# Replacements at the paratope of a nanobody against a DUF6504 domain-containing protein

The target was a bacterial DUF6504 domain-containing protein. Its binding site poses a mixed chemical problem: greasy side chains (Val18, Leu30, Leu32) lie among acidic ones (Glu10, Glu16, Glu31, Glu34). A binder must cover the hydrophobic surface while giving the carboxylates suitable partners.

No binder described here was made or tested; structures and binding effects alike are computed predictions.

Target sequence: MKRYPLLQVECGPGQEPVQIRFRGQALQVLELLECWQDTGCWWAGESEKTFYRLVFEDQSVREIFYDRKENSWYLYKTYD

Starting nanobody sequence: EVQLVESGGGLVQAGGSLRLSCVASGITLKRNLHAWYRQPPGNERDWVATIIGAYPWYADSVKGRFTVSRDNAKNTLYLQMNSLEPEDTATYYCWDRRYRIWGQGTLVTVSS

The predicted pose of the binder on its target:
Amino acid sequence: MKRYPLLQVECGPGQEPVQIRFRGQALQVLELLECWQDTGCWWAGESEKTFYRLVFEDQSVREIFYDRKENSWYLYKTYD
Amino acid sequence: EVQLVESGGGLVQAGGSLRLSCVASGITLKRNLHAWYRQPPGNERDWVATIIGAYPWYADSVKGRFTVSRDNAKNTLYLQMNSLEPEDTATYYCWDRRYRIWGQGTLVTVSS
Repeated sequence: MKRYPLLQVECGPGQEPVQIRFRGQALQVLELLECWQDTGCWWAGESEKTFYRLVFEDQSVREIFYDRKENSWYLYKTYD
Repeated sequence: EVQLVESGGGLVQAGGSLRLSCVASGITLKRNLHAWYRQPPGNERDWVATIIGAYPWYADSVKGRFTVSRDNAKNTLYLQMNSLEPEDTATYYCWDRRYRIWGQGTLVTVSS
């Protein structure tokens, strides 16, 4: 079972991701390129996840997700 | 020298529509997070809507009635307000997260 790194994510009033903090570095969200949901394998105990492909202030592109059951955010992918 | 200037407020009857504008100067709206807030008379400032890229979020009280959008060519953020109610009476502010600045506000009054 693959585990993704935990993120601290600051959200706005609508629960939208506006900033991440990873290994002590804060990065502001500049742009949302795509947002999608994945219900996972509910029969295997996986929860609904919401994914965000974001551009950050350092020009990096990363995908992060919110896991509804764990009430937690994770880093999914970093693009070069 | 970074400024946000709201306009388009005024008096409107319940059920009516109004479009607010927020013109940015000294910054571009592209690649930035923006929001609309409102402050009813005698009350605290309440969140109305946020836009990131092409993706909007709305307060429950305005869902289905208000639409946030932006025009990058005009460096302008919009709030289209339909089916207005007296409870929508407030000073409306735009907010830029990147620079943490507010506009001066535009008053919307909805009469019954």

Binder residues are numbered sequentially along the chain, not by an antibody scheme. Each variant was compared with the parent sequence, the best predicted design so far. Only a variant predicted to bind better became the next parent; otherwise the parent was kept.

## Serine for Ala54 and glycine for Arg97

Binder Ala54, in CDR2, had no steady target contact. Arg97, in CDR3, formed a salt bridge with target Glu10, packed against Val18 and hydrogen-bonded to Gln28. The paired replacements were predicted to destabilize the complex plainly. Neither new residue held a steady contact, and binder Arg70 lost its salt bridge with target Glu31. Glycine has no side chain to replace arginine's charge, a likely contributor.

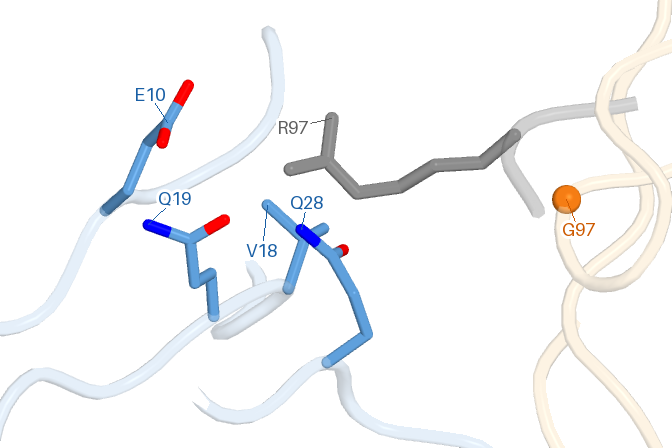
Glycine in place of binder Arg97 (old side chain gray, replacement orange), near target Glu10, Val18, Gln19 and Gln28 (blue). Dashes in these pictures mark polar contacts in a single prediction; the description keeps to bonds found in a majority of the models.

## Leucine for Gly53 and arginine for Trp57

Both positions are in CDR2. Gly53 made only slight contact with target Glu31 and Leu32, while Trp57 packed against Gly14, Glu16 and Leu32. Introducing the pair was predicted to lower binding to the target by a large margin. The model gave no reliable placement, so the new contacts are unknown. Losing tryptophan's broad aromatic surface probably mattered, though leucine's share cannot be separated.

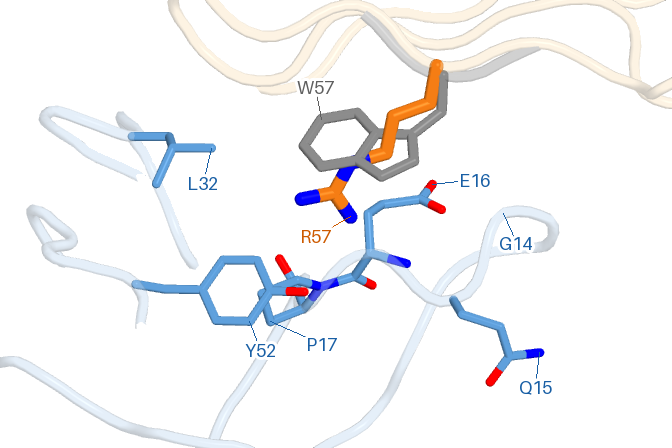
Arginine in place of binder Trp57, laid onto the earlier pose, near target Gly14, Gln15, Glu16, Pro17, Leu32 and Tyr52.

## Asparagine for Gly53 and for Arg97

Gly53 again began with its faint contacts to target Glu31 and Leu32, and Arg97 with its salt bridge to Glu10, packing on Val18 and hydrogen bond to Gln28. The predicted change in binding was a large decrease. Asn53 packed against Glu31 and hydrogen-bonded to the backbone of Leu32, but Asn97 kept only the Gln28 hydrogen bond. The neutral side chain could not restore the charge pairing with Glu10, which may have outweighed the gains at position 53.

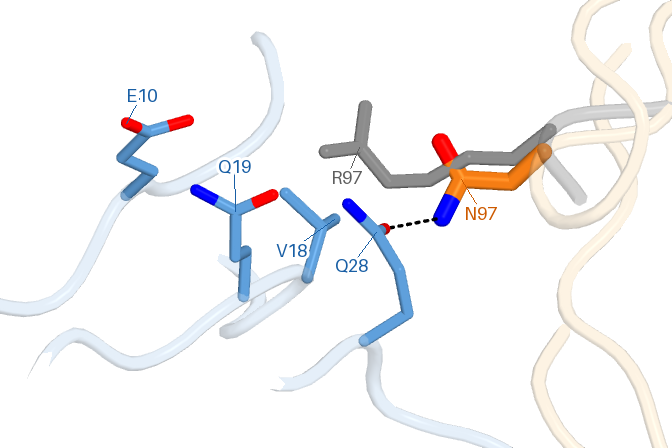
Asparagine in place of binder Arg97, near target Glu10, Val18, Gln19 and Gln28.

## Isoleucine for Arg31 and for Tyr55

Arg31, in CDR1, lightly touched target Leu30, Glu31, Val55 and Gln59. Tyr55, in CDR2, packed against Leu32, Glu34 and Cys35. In the predictions, this variant engaged the target far less strongly than the parent sequence did. Its placement was too uncertain to read contacts from. Isoleucine lacks tyrosine's aromatic ring and hydroxyl, a plausible cause, but the Arg31 replacement may also have contributed.

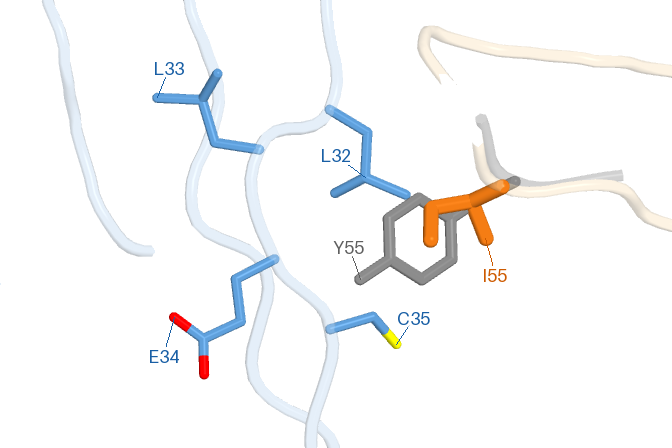
Isoleucine in place of binder Tyr55, near target Leu32, Leu33, Glu34 and Cys35.

## Isoleucine for Thr50 and aspartate for Tyr55

Thr50, in CDR2, packed against target Glu16 and hydrogen-bonded to it; Tyr55 covered Leu32, Glu34 and Cys35. What the two replacements did to computed binding was weaken it severely. No dependable arrangement emerged. Aspartate would bring negative charge towards Glu34, and isoleucine cannot form a side-chain hydrogen bond with Glu16. Either change could have been harmful.

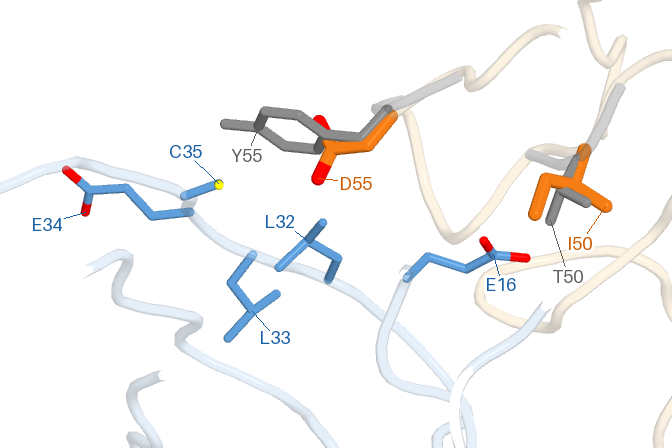
Isoleucine in place of binder Thr50 and aspartate in place of Tyr55, laid onto the earlier pose, near target Glu16, Leu32, Leu33, Glu34 and Cys35.

## Valine for Leu33 and phenylalanine for Arg97

Leu33, in CDR1, packed against target Val18, beside Arg97 with its contacts to Glu10, Val18 and Gln28. The variant's engagement with the target was expected to fade sharply. The binder adopted a different pose, with Val33 against Leu32 and Cys35 and Phe97 against Glu16. Phenylalanine offers bulk but no positive charge for the acidic surface, one likely reason; the effect of valine remains unresolved.

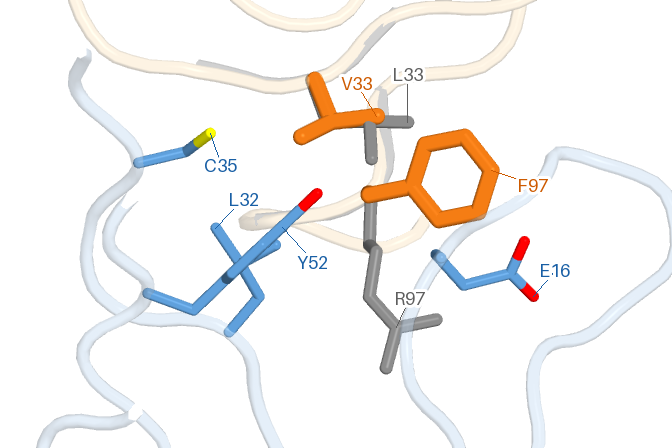
Valine in place of binder Leu33 and phenylalanine in place of Arg97, with the old binder laid onto the new pose, near target Glu16, Leu32, Cys35 and Tyr52.

## Lysine for Gly53 and tryptophan for Arg100

Gly53 lay near target Glu31 and Leu32, and Arg100, in CDR3, grazed Gln28. The pair was predicted to destabilize the complex with the target strongly. With no trustworthy pose, the contacts do not explain the result. Both replacements add considerable bulk or length where the parent made little contact, so poor accommodation is possible.

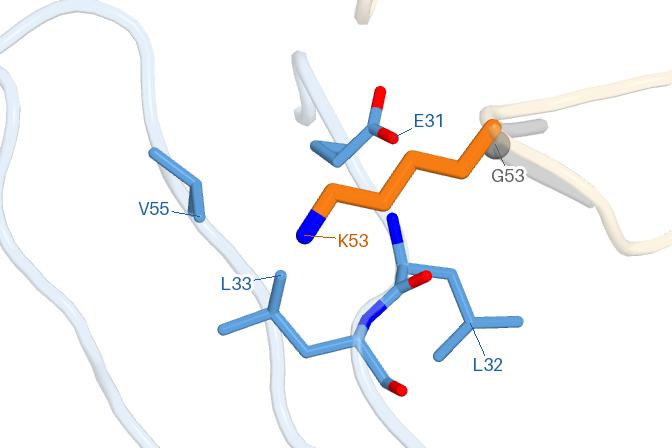
Lysine in place of binder Gly53, laid onto the earlier pose, near target Glu31, Leu32, Leu33 and Val55.

## Asparagine for Arg97 alone

This variant isolated the change at Arg97, whose side chain had paired with target Glu10, packed on Val18 and hydrogen-bonded to Gln28. Introducing asparagine was predicted to lower binding to the target greatly. Asn97 retained the Gln28 hydrogen bond but lost the other two contacts. Polarity alone was apparently a poor substitute for arginine's charge and reach.

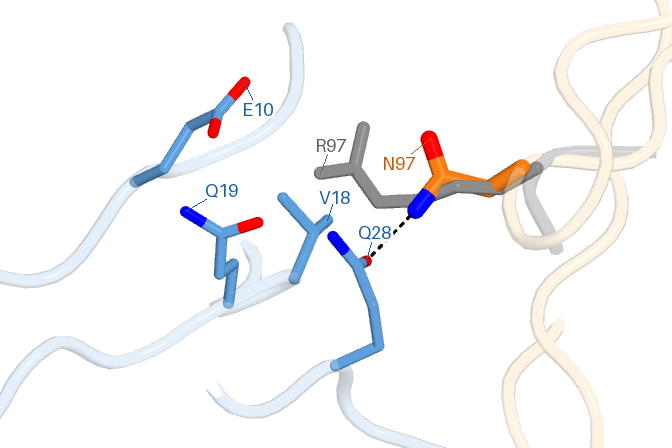
Asparagine in place of binder Arg97, near target Glu10, Val18, Gln19 and Gln28.

## Lysine for Ile52

Ile52, in CDR2, packed against target Glu16, Glu31 and Leu32. The predicted change in binding was again a large decrease. Lysine's placement could not be resolved. Its charge might seem suited to the nearby glutamates, but it would also bring a cost in leaving water, and it probably could not replace isoleucine's compact hydrophobic packing.

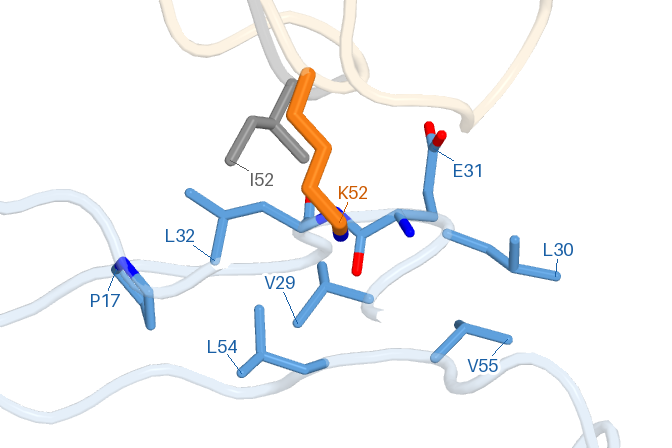
Lysine in place of binder Ile52, laid onto the earlier pose, near target Pro17, Val29, Leu30, Glu31, Leu32, Leu54 and Val55.

## Leucine for Tyr55

Tyr55 had covered target Leu32, Glu34 and Cys35. With leucine there, the variant was modelled to engage the target far less strongly than the parent sequence did. Leu55 still packed against Leu32 and Cys35, but not Glu34. The pose shifted, and Arg97's salt bridge with Glu10 disappeared. Hydrophobicity was evidently insufficient in the model; the missing aromatic ring and hydroxyl are the likely difference.

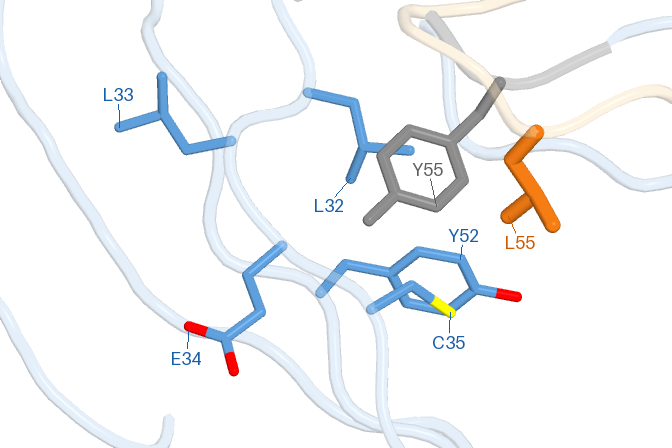
Leucine in place of binder Tyr55, near target Leu32, Leu33, Glu34, Cys35 and Tyr52.

## Serine for Arg97 and threonine for Arg100

Arg97 provided the Glu10 salt bridge, Val18 packing and Gln28 hydrogen bond; neighboring Arg100 only brushed Gln28. What this pair did to predicted binding was weaken it substantially. Neither new side chain held a steady target contact. Both are short and neutral, so lost charge and reach probably contributed, especially at position 97, where the parent had more to lose.

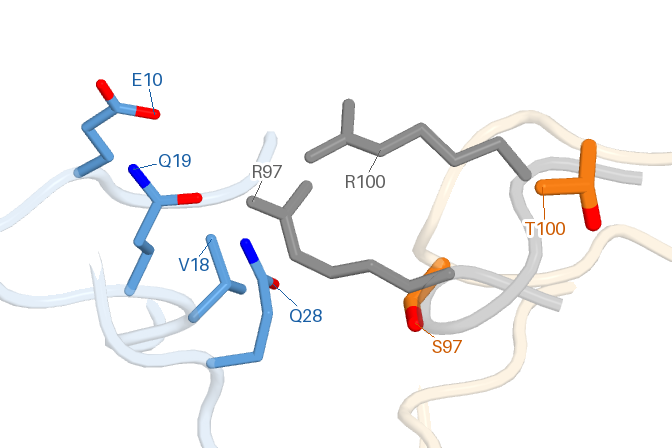
Serine in place of binder Arg97 and threonine in place of Arg100, near target Glu10, Val18, Gln19 and Gln28.

## Leucine for Ile52 and asparagine for Arg97

Ile52 packed against target Glu16, Glu31 and Leu32, while Arg97 engaged Glu10, Val18 and Gln28. The variant's engagement was predicted to decline steeply. Leu52 packed against Val29, Glu31 and Leu32, giving up Glu16, and Asn97 barely reached Gln28. Loss of arginine's charge is a probable contributor; the cost of leucine itself was not isolated.

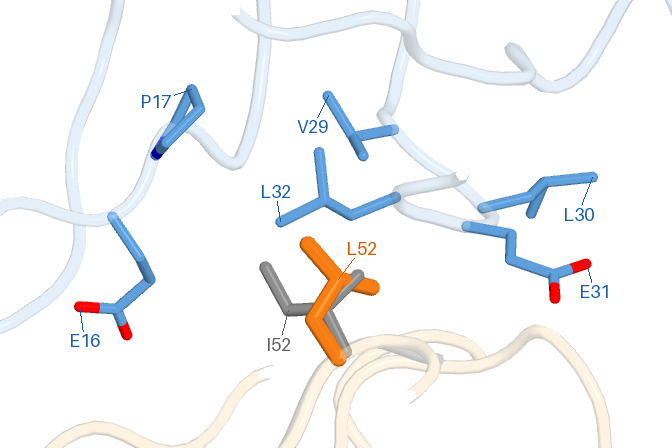
Leucine in place of binder Ile52, near target Glu16, Pro17, Val29, Leu30, Glu31 and Leu32.

## Lysine for Trp57

Trp57 had spread across target Gly14, Glu16 and Leu32. Lysine was predicted to destabilize the complex with the target severely. No reliable contacts could be assigned to it. A positive charge near Glu16 seemingly did not compensate for the lost aromatic surface.

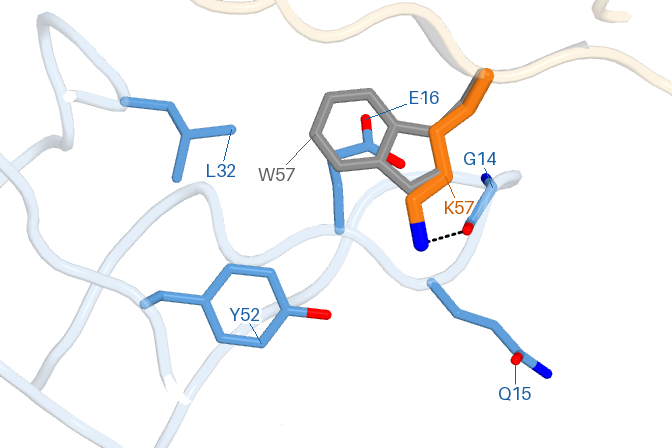
Lysine in place of binder Trp57, near target Gly14, Gln15, Glu16, Leu32 and Tyr52.

## Glutamate for Gly53

Gly53 barely met target Glu31 and Leu32. Introducing glutamate was predicted to lower binding to the target markedly. The pose was unreliable, but a negative side chain facing acidic Glu31 would be expected to cause repulsion.

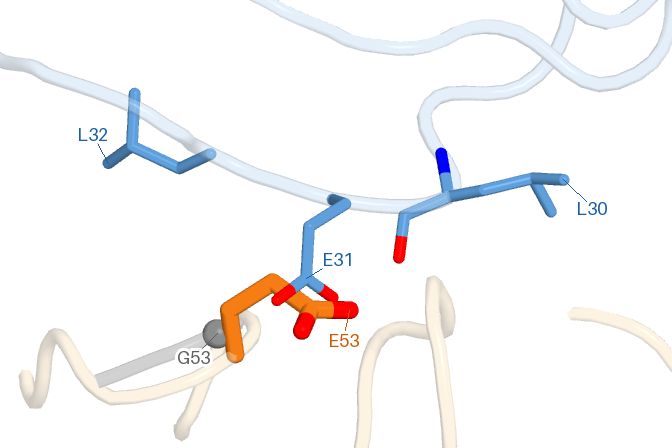
Glutamate in place of binder Gly53, laid onto the earlier pose, near target Leu30, Glu31 and Leu32.

## Serine for Gly53

The same glycine, with its marginal contacts to target Glu31 and Leu32, was replaced by a small polar residue. The predicted change in binding was a clear increase, and Ser53 was carried forward. Its side chain hydrogen-bonded to the backbone of Leu32 and packed against that residue. Binder Arg31 gained packing on target Glu31, although Arg70 lost its salt bridge there. Serine probably added useful polarity without much bulk.

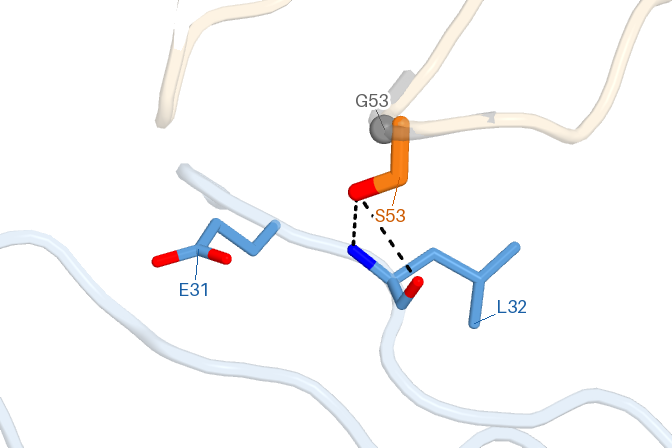
Serine in place of binder Gly53, near target Glu31 and Leu32.

## Asparagine for Arg97 in the Ser53 parent

In this parent sequence, Arg97 packed against target Val18 and hydrogen-bonded to Gln28. The asparagine variant was predicted to engage the target less strongly than the parent did, by a plain margin. Asn97 barely touched Gln28, and binder Arg98 lost its packing on Leu30. The shorter, uncharged side chain again appeared inadequate.

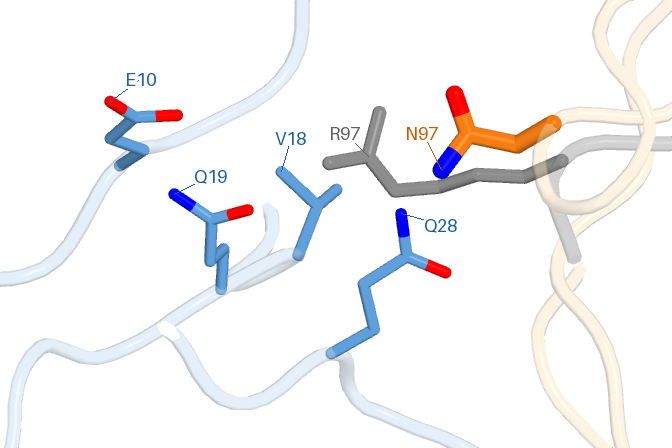
Asparagine in place of binder Arg97, near target Glu10, Val18, Gln19 and Gln28.

## Glycine for Arg31 and for Arg98

Arg31 packed against target Glu31, and Arg98, in CDR3, against Leu30. What the two glycines did to computed binding was strengthen it clearly, and both were carried forward. Yet Gly31 only grazed Leu30, and Gly98 had no steady contact. The contacts therefore do not explain the gain, nor can it be assigned to either replacement.

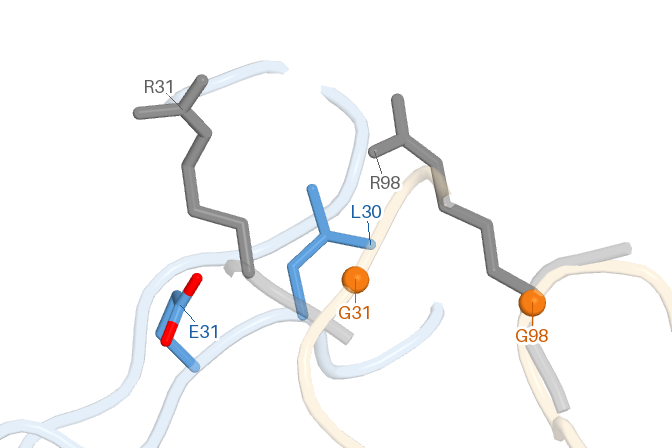
Glycine in place of binder Arg31 and Arg98, near target Leu30 and Glu31.

## Isoleucine for Ser53 and histidine for Tyr55

Ser53 hydrogen-bonded to target Glu31 and to the backbone of Leu32, and packed on Leu32. Tyr55 packed against Leu32, Glu34 and Cys35. The variant's engagement with the target was expected to diminish greatly. No dependable pose was obtained. Isoleucine cannot supply serine's side-chain hydrogen bonds, and histidine is smaller than tyrosine; their separate effects are unknown.

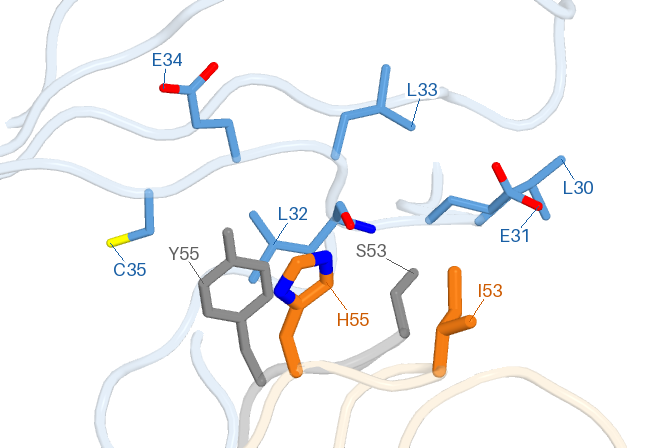
Isoleucine in place of binder Ser53 and histidine in place of Tyr55, near target Leu30, Glu31, Leu32, Leu33, Glu34 and Cys35.

## Arginine for Tyr55

Tyr55 retained its packing on target Leu32, Glu34 and Cys35 in the parent sequence. Arginine was predicted to destabilize the complex with the target strongly. Arg55 packed against Leu32 and Cys35 but not Glu34. Positive charge apparently did not make up for the lost aromatic ring, even in this acidic neighborhood.

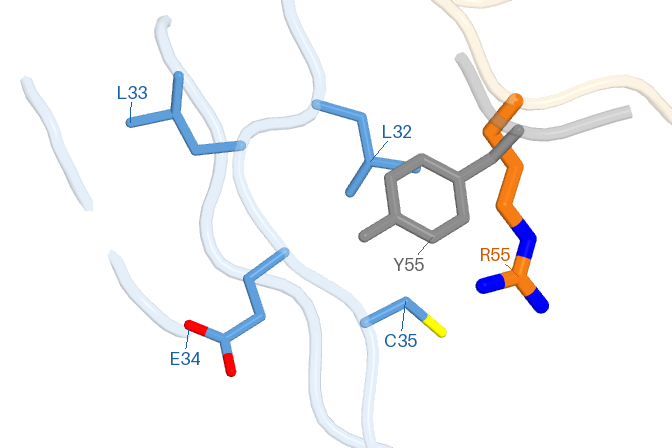
Arginine in place of binder Tyr55, near target Leu32, Leu33, Glu34 and Cys35.

## The final design

The best predicted design carried Gly31, Ser53 and Gly98.

Final nanobody sequence: EVQLVESGGGLVQAGGSLRLSCVASGITLKGNLHAWYRQPPGNERDWVATIISAYPWYADSVKGRFTVSRDNAKNTLYLQMNSLEPEDTATYYCWDRGYRIWGQGTLVTVSS

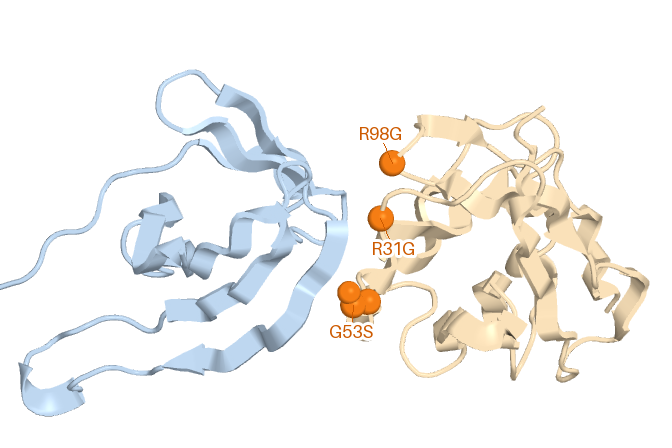
The whole final complex, with the target pale blue, the binder pale orange, and side chains that differ from the start shown as orange spheres.

## What this target wants from a binder

The predictions favor keeping tyrosine at position 55, against target Leu32, Glu34 and Cys35. Leucine and arginine each failed to replace it computationally; isoleucine, aspartate and histidine fared poorly only in combinations. Tryptophan is favored at position 57, where lysine alone was predicted to be very costly.

At position 97, arginine suits the acidic and polar patch around Glu10 and Gln28. Asparagine alone lowered predicted binding in two parents, while glycine, serine and phenylalanine appeared only in weaker pairs. Isoleucine is favored at position 52 over lysine; the verdict on leucine is confounded.

Position 53 favors small, polar serine. Glutamate is best avoided there, and larger residues deserve caution, although asparagine, lysine, leucine and isoleucine were never tested alone. Keeping Thr50 near Glu16 and Leu33 near Val18 is reasonable, but their replacements were also paired.

Finally, the joint glycine replacements at positions 31 and 98 suggest that not every arginine near an acidic surface helps. The predictions favor positive charge where it has a defined partner, as at position 97, rather than everywhere.